A protein surface that mixes charged, polar and nonpolar groups is hard to bind: a partner must cover the nonpolar patches while compensating the polar groups for the water they lose. Here that surface belongs to peptidoglycan-associated lipoprotein from Alteromonadaceae, and the binder is a 119-residue nanobody. Every structure and outcome below is computed, and none comes from experiment.

Target sequence: MQLNKIFKGLVIALPVLTMMACSSTDETAAKAASEESRIAQEQAQADRKAQEARDSMVETGTVNPVMTPAEEMQQQLNALENNQLVYFDFDRASISSDFYNILDQHAAFLVKNIGQSIVIEGHCDSRGTPEYNIALGESRAKSVQTYLLNAGVSASQISVVSYGEEKPVNNDSSEAAFAENRRGVLVYQ

Starting nanobody: QVKLQESGGGLVQPGGSLRLSCASSVPLSRFNNLGWYRQAPGKQRELVAGILGPVGTAYADSVKGRFTISRDDAKNTVFLQMNSLTTEDTAVYYCNARSFRRGVVYDYWGQGTQVTVSS

Backbone model:
Amino acid sequence: MQLNKIFKGLVIALPVLTMMACSSTDETAAKAASEESRIAQEQAQADRKAQEARDSMVETGTVNPVMTPAEEMQQQLNALENNQLVYFDFDRASISSDFYNILDQHAAFLVKNIGQSIVIEGHCDSRGTPEYNIALGESRAKSVQTYLLNAGVSASQISVVSYGEEKPVNNDSSEAAFAENRRGVLVYQ
Amino acid sequence: QVKLQESGGGLVQPGGSLRLSCASSVPLSRFNNLGWYRQAPGKQRELVAGILGPVGTAYADSVKGRFTISRDDAKNTVFLQMNSLTTEDTAVYYCNARSFRRGVVYDYWGQGTQVTVSS
Repeated sequence: MQLNKIFKGLVIALPVLTMMACSSTDETAAKAASEESRIAQEQAQADRKAQEARDSMVETGTVNPVMTPAEEMQQQLNALENNQLVYFDFDRASISSDFYNILDQHAAFLVKNIGQSIVIEGHCDSRGTPEYNIALGESRAKSVQTYLLNAGVSASQISVVSYGEEKPVNNDSSEAAFAENRRGVLVYQ
Repeated sequence: QVKLQESGGGLVQPGGSLRLSCASSVPLSRFNNLGWYRQAPGKQRELVAGILGPVGTAYADSVKGRFTISRDDAKNTVFLQMNSLTTEDTAVYYCNARSFRRGVVYDYWGQGTQVTVSS
């Protein structure tokens, strides 16, 4: 097998062939991931374009107001996480109209950002059995889910979970503490 | 850095009134919940009044109808109006604010203000 050692000059040529072979190997990449790769490439191009605009504005000494799409989405998400709670009356899962504006803001964000998902947590105060409160928590989470679905959010973006009475934010036995525990929580993924 | 500062405590006779204030170093819109707690000597701290979300309010049974919680977003201030005070309202009153981010509860507390109701 002396020919393999004699072809050390072909090893220099192999980097070119290896690059071509790596390109050919990428053809076997799962078509299932090709959509994600296209989206990532488009986002990278948008980020470069936004960066060029910011650099041009910095040259003039002005504050650069341009944000990338990803930065804008994160800013919107941070604001939504300051308003991620819906409160419920005793033994009820119905959504008070006091929370419609908050839920409409979440719905608008989810509709605009179809890749974003959310878990809706349902919670109860400690009155009743644990089994009853698991079911009530689920009803509360599903009420929020139904509101978001009716506002145009895709079902694939929403999951629900009930914690019943198991994760209180206030362990007191007062009505004020109970009201604080009767909540739905919108948790972005 | 979030800071909460209570004021308006003091000595008052039974049947009297006090108004507590809690100044926040940041806009109140940064918080999900605002509240007043109290701790009487030898007792655990208890929630007295809360603002839950944008407009919801909740009160302890012992203060309902006598106490009113409110907020002034322009002044970054939370208030507790306390009417018809009794000696059982004697406690240190604490301002509380909560935020929820990514499933984590962040609590912020003031230093407390003493309310003493004595005949």

Residues are numbered sequentially along each chain, without an antibody scheme. All substitutions are in the binder, and each candidate is built on the running best, initially the starting design.

## Candidate 1: N32Q and P54L

N32Q lengthens an amide in CDR1, and P54L replaces a CDR2 proline. The starting design has no reliable placement on the target, so neither has assignable contacts. The model suggests that the pair weakens the interface, and it is dropped. Placement remains uncertain, leaving no structural explanation.

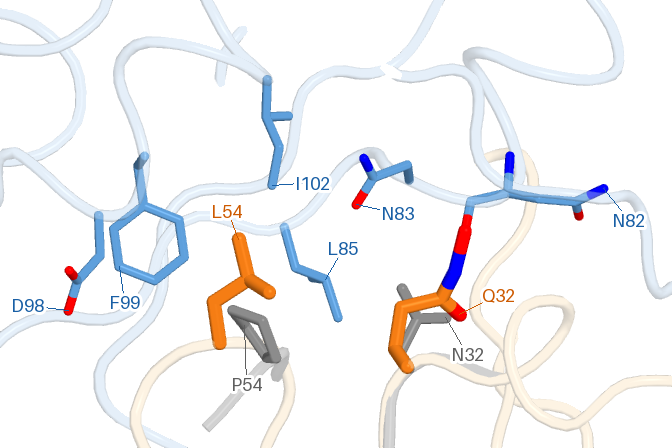
N32Q and P54L near target N82, L85, D98 and I102, with the old binder overlaid on the new pose (old side chains gray, new orange, target blue). These views use one predicted model apiece and draw its polar contacts as dashes; the discussion ignores those that don't recur across predictions.

## Candidate 2: R98K and V104E

R98K exchanges one CDR3 cation for another, and V104E adds an acid to that loop, again with no prior contacts to compare. Predicted binding rises sharply against the running best, and both are carried forward. The complex now has a defined pose, with binder K98 lying against target V169 and forming a salt bridge to target E180. Binder E104 makes no consistent contact. The ion pair may anchor the loop, but this candidate cannot apportion credit.

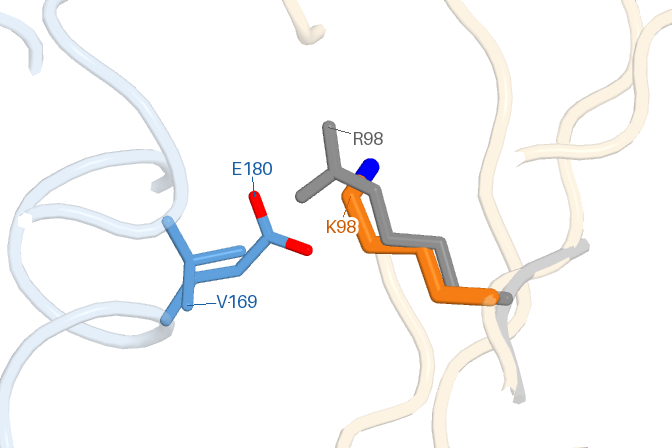
R98K beside target V169 and E180.

## Candidate 3: R30N and K98R

R30N replaces a CDR1 arginine that grazes target N82, and K98R reverts the lysine contacting target V169 and E180. With both, the modelled complex seems much more loosely bound, and neither is kept. Binder N30 still grazes N82, while R98 retains the salt bridge and hydrogen-bonds to the V169 backbone. Such similar contacts do not explain the loss.

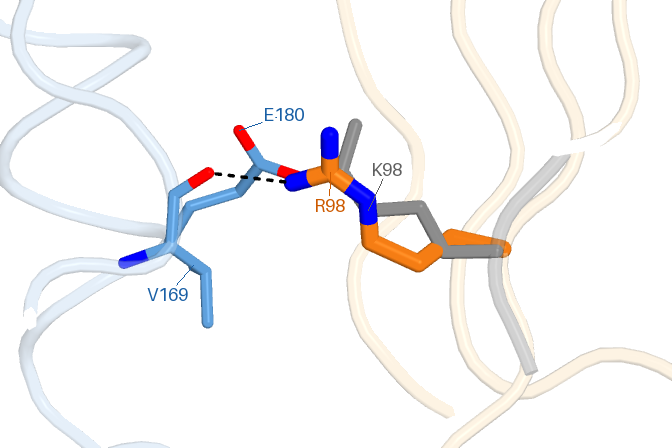
K98R beside target V169 and E180.

## Candidate 4: R30I

R30I puts a branched hydrocarbon in place of the arginine that skims target N82. It seems to enhance predicted affinity and joins the running best. Binder I30 rests against target I39 and E42, binder V2 and V26 also reach I39, and binder S99 hydrogen-bonds to target E35. The likely gain is a small hydrophobic cluster that shields the target's helical isoleucine from water.

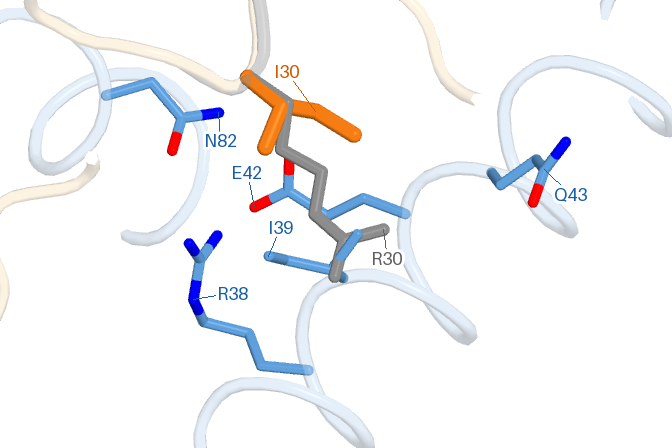
R30I near target I39, E42 and N82, with the old binder overlaid on the new pose.

## Candidate 5: R101I

R101I removes a CDR3 arginine that forms salt bridges with target E35 and E81, hydrogen-bonds to N82 and lies against the like-charged R38. The model predicts a weaker interface, so arginine stays. Binder I101 finds no lasting partner, and the pose shifts. Binder F100 gains target Q84, but binder V2, V26 and I30 leave target I39. The arginine's polar links apparently outweigh any repulsion from R38.

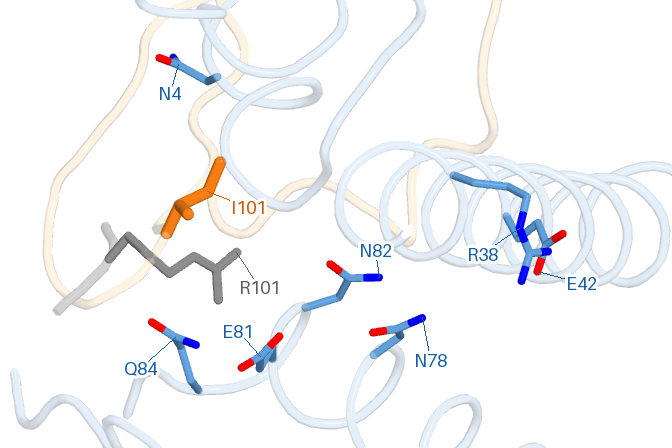
R101I with target R38, E81, N82 and Q84.

## Candidate 6: Y108L

Y108L replaces a CDR3 tyrosine that rests on target I39. Computed binding falls far below the running best, and the change is discarded. Leucine holds no steady contact, the binder moves, and its V2, V26 and I30 also lose I39. The ring probably completes that cluster with a reach and shape that leucine lacks.

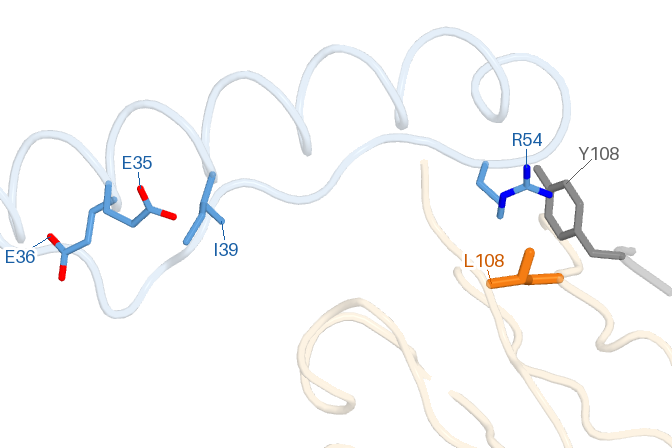
Y108L with target E35, E36, I39 and R54.

## Candidate 7: N32T

N32T alters a CDR1 asparagine that hydrogen-bonds to the target N82 backbone and touches target L85. With threonine, the predicted complex seems far more loosely bound, so asparagine is retained. Both local contacts survive, but the pose changes and binder Y108 loses target I39. A beta-branched residue may satisfy the same partners only by displacing the rest of the binder.

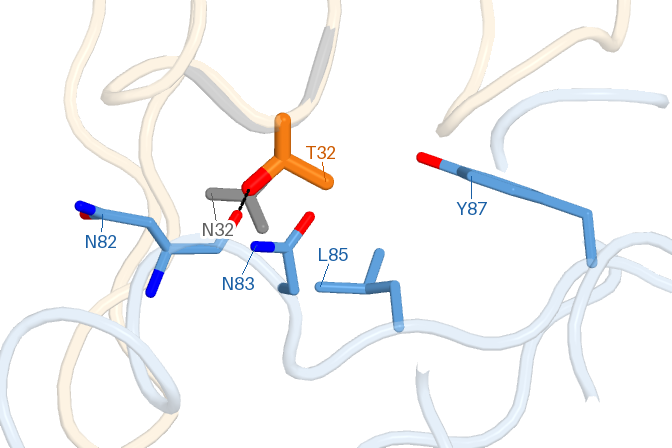
N32T near target N82 and L85, with the old binder overlaid on the new pose.

## Candidate 8: Y59I and F100P

Y59I changes a CDR2 residue that brushes target A176, and F100P removes a CDR3 ring lying against target L85. The pair seems to diminish predicted affinity greatly and is set aside. No reliable pose remains. Proline restricts the backbone and lacks an amide hydrogen, so it could distort CDR3, although Y59I may also contribute.

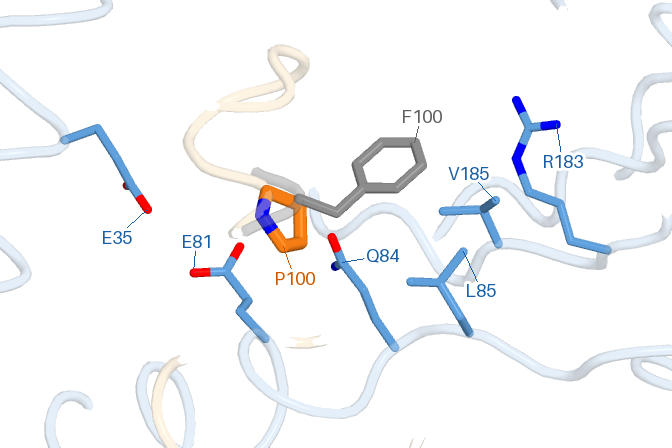
F100P near target Q84 and L85, with the variant overlaid on the earlier pose.

## Candidate 9: S99L and R101L

In CDR3, S99L removes a hydrogen bond to target E35, and R101L removes the arginine engaging target E35, R38, E81 and N82. The model indicates a weakened interface, and neither is adopted. In a shifted pose, binder L99 meets target A46, binder L101 meets target Q45 and K49, and binder residues 25–27 reach target R54. These contacts apparently fail to repay the lost polar links and the departure of binder V2, V26 and I30 from target I39.

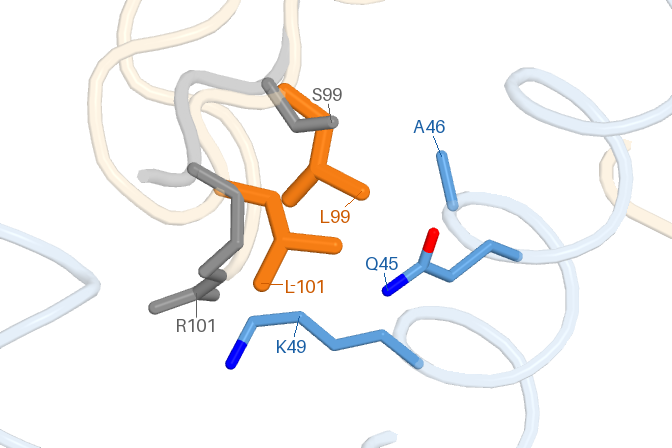
S99L and R101L near target Q45, A46 and K49, with the old binder overlaid on the new pose.

## Candidate 10: N32S and Y106R

N32S shortens the residue contacting target N82 and L85, while Y106R replaces a CDR3 ring lying along target K31, A32 and E35. Expected binding is down against the running best, which stands. Binder S32 keeps L85 but loses the backbone hydrogen bond, and R106 has no stable partner. Binder V2, V26 and I30 also release target I39. Either local loss could be responsible.

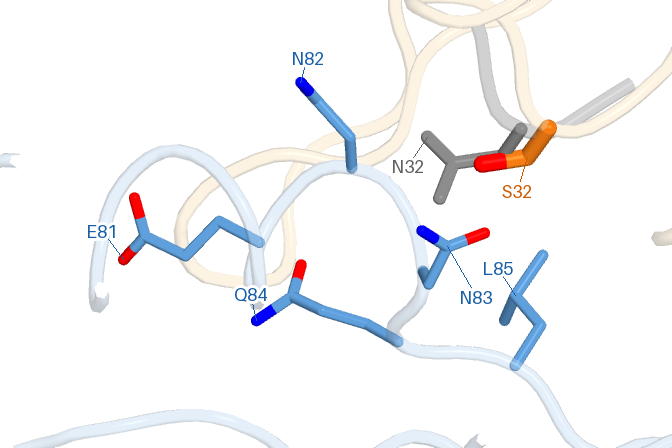
N32S with target E81 through L85.

## Candidate 11: N33D and R102Y

N33D charges a CDR1 residue that hydrogen-bonds to target Y87 and E180. R102Y replaces a CDR3 arginine that pairs with target E81 and bonds to the target Y188 backbone. With both, the computed complex seems much looser, and they are rejected. The binder can no longer be placed with confidence. An acid beside E180 and a lost salt bridge are both plausible causes.

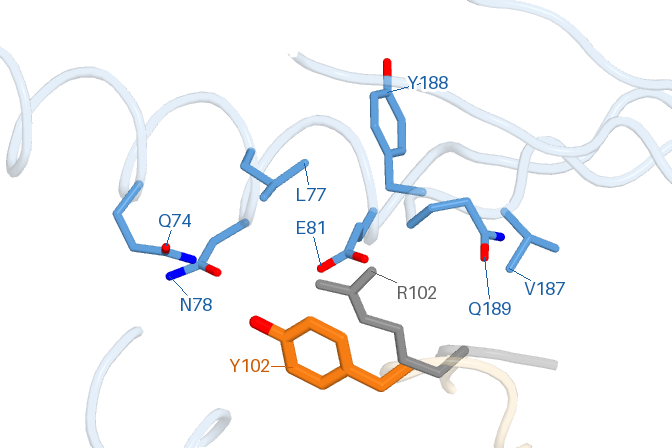
R102Y near target E81 and Y188, with the variant overlaid on the earlier pose.

## Candidate 12: L52I and Y106N

L52I moves the branch point of a CDR2 side chain touching target Y87, A179 and E180. Y106N removes the ring along target K31, A32 and E35. Together they seem to reduce predicted affinity steeply and are not kept. The pose becomes indeterminate, perhaps because packing suffers at two separate patches at once.

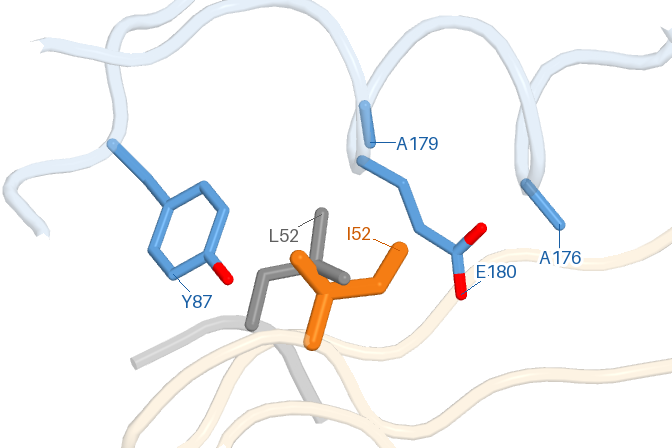
L52I with target Y87, A176, A179 and E180.

## Candidate 13: Y106H

Y106H substitutes a smaller, more polar ring for the tyrosine on target K31, A32 and E35. The model predicts that this weakens the interface, so tyrosine remains. Histidine makes no persistent contact, and although binder F100 gains target Q84, binder V2, V26 and I30 lose target I39. Tyrosine's broad face probably helps hold this helix against the binder.

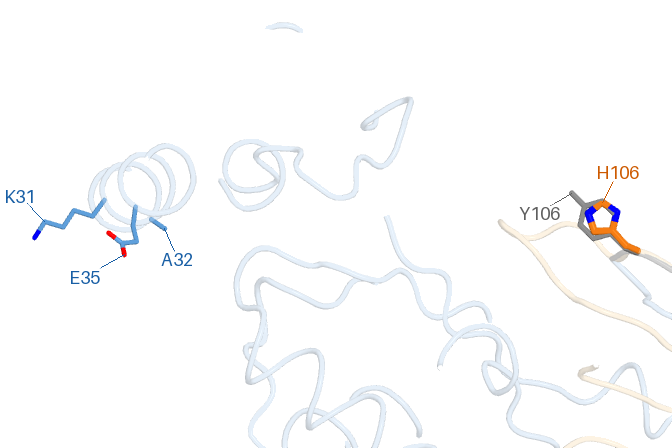
Y106H with target K31, A32 and E35.

## Candidate 14: P27L and L52F

P27L replaces a CDR1 proline touching target Q43, and L52F enlarges the residue against target Y87, A179 and E180. Predicted binding is up on the running best, and both are carried forward. Binder L27 makes a backbone hydrogen bond to Q43, F52 keeps leucine's partners, and binder N32 gains packing against target N82. Replacing proline frees a backbone amide, and phenylalanine may fill its patch better, but their contributions are not separated.

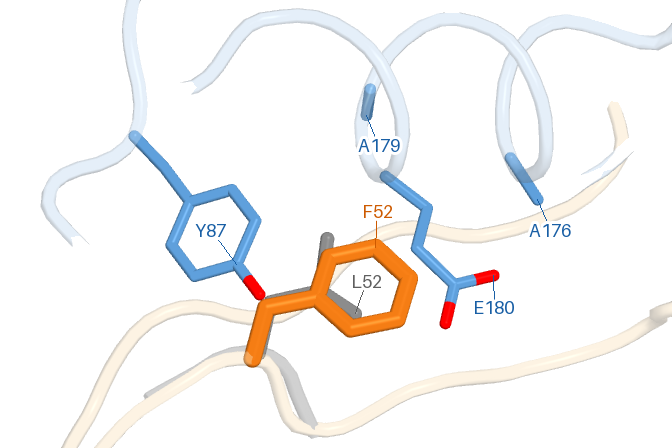
L52F with target Y87, A176, A179 and E180.

## Candidate 15: N32D and F52I

N32D changes an asparagine that now bonds to the backbone of target E81 and N82 and lies against N82 and L85. F52I removes the ring on target Y87, A179 and E180. With these, the modelled complex seems far less tightly bound, and both are dropped. No dependable pose is found. Aspartate's side chain cannot donate hydrogen bonds to backbone carbonyls, and isoleucine may fit poorly, though neither is tested alone.

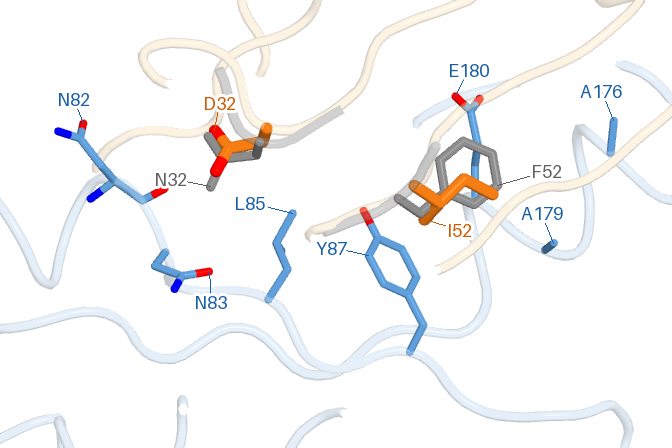
N32D and F52I with target N82, L85, Y87, A179 and E180.

## Candidate 16: F31L and Y106S

F31L changes a CDR1 residue in glancing contact with target N82, and Y106S strips the ring from target K31, A32 and E35. The pair seems to lower computed affinity markedly and is discarded. Neither new residue keeps a contact. Binder I30 gains target N82 and binder F100 and R101 gain target Q84, but binder V2 loses target E36 and, with V26, target I39. The resemblance to Y106H suggests that the missing tyrosine matters, without excluding F31L.

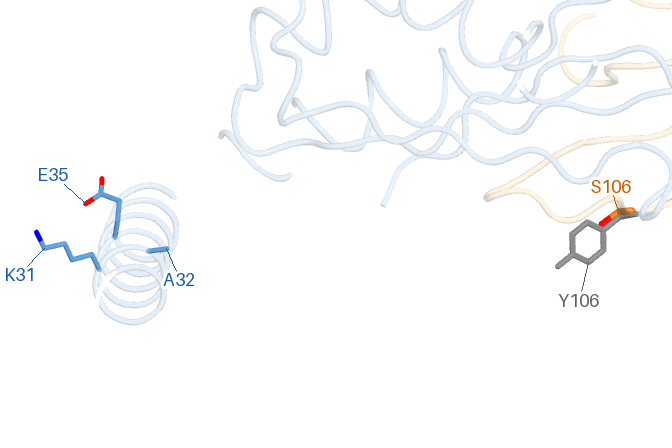
Y106S with target K31, A32 and E35.

## Candidate 17: F52A

F52A cuts the side chain on target Y87, A179 and E180 down to a methyl group. Modelled binding drops far below the running best, so phenylalanine stays. Alanine reaches only Y87. Binder L47 gains target A177, but binder K98 loses its packing and salt bridge with target E180, and binder N32 its packing with target N82. Bulk here likely supports the surrounding polar contacts.

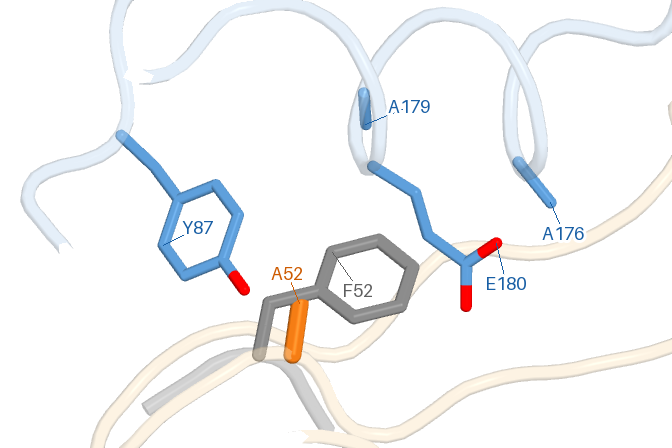
F52A with target Y87, A176, A179 and E180.

## Candidate 18: E104V

E104V restores the original valine where glutamate now lies against target K31 and forms a salt bridge with it. With valine, the predicted complex seems more loosely bound, and glutamate is retained. Valine has no regular partner, the pose shifts, binder V2 and V26 lose target I39, and V26 also loses target Q43. The ion pair probably helps position the helix, although it is absent when E104 first appears.

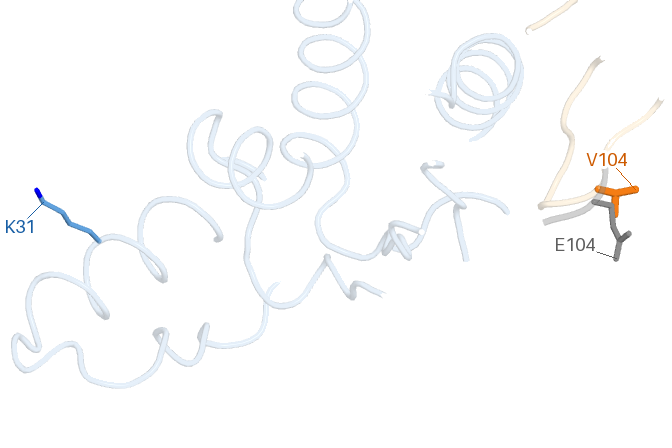
E104V beside target K31.

## What the predictions favor

The overall best is candidate 14, which carries P27L, R30I, L52F, R98K and V104E. It has a confidently modelled interface and is predicted to bind far better than the start.

Final sequence: QVKLQESGGGLVQPGGSLRLSCASSVLLSIFNNLGWYRQAPGKQRELVAGIFGPVGTAYADSVKGRFTISRDDAKNTVFLQMNSLTTEDTAVYYCNAKSFRRGEVYDYWGQGTQVTVSS

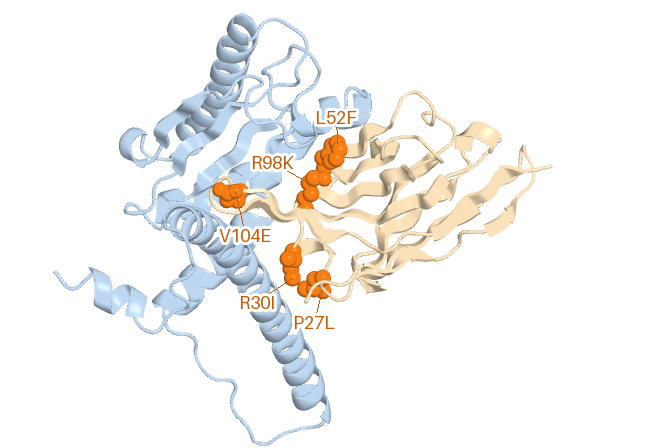
The final complex, with the target pale blue, the binder pale orange and side chains that differ from the start as orange spheres.

Along the target helix from K31 to Q43, the predictions favor nonpolar cover. Binder V2, V26, I30 and Y108 surround target I39, binder Y106 lays a large ring on the helix, and binder E104 offers an acid to target K31. Around target E81 and N82, they favor arginines at binder 101 and 102 and asparagine at 32, with binder F100 against target L85 and V169. Around target Y87 and E180, they favor phenylalanine or leucine at binder 52, a neutral amide at 33 and lysine at 98. Support for positions 27, 33, 98, 100 and 102 rests on contacts and paired substitutions only.

The predictions disfavor shrinking binder 52, 106 or 108, replacing the charges at 101 or 104 with hydrocarbon, and placing threonine at 32. Acids at 32 or 33 and proline at 100 are also suspect. Many of the poorer candidates lose contact with target I39 even when the substitution lies elsewhere, so the favored side chain is one that suits its own partners while preserving the pose of the whole binder.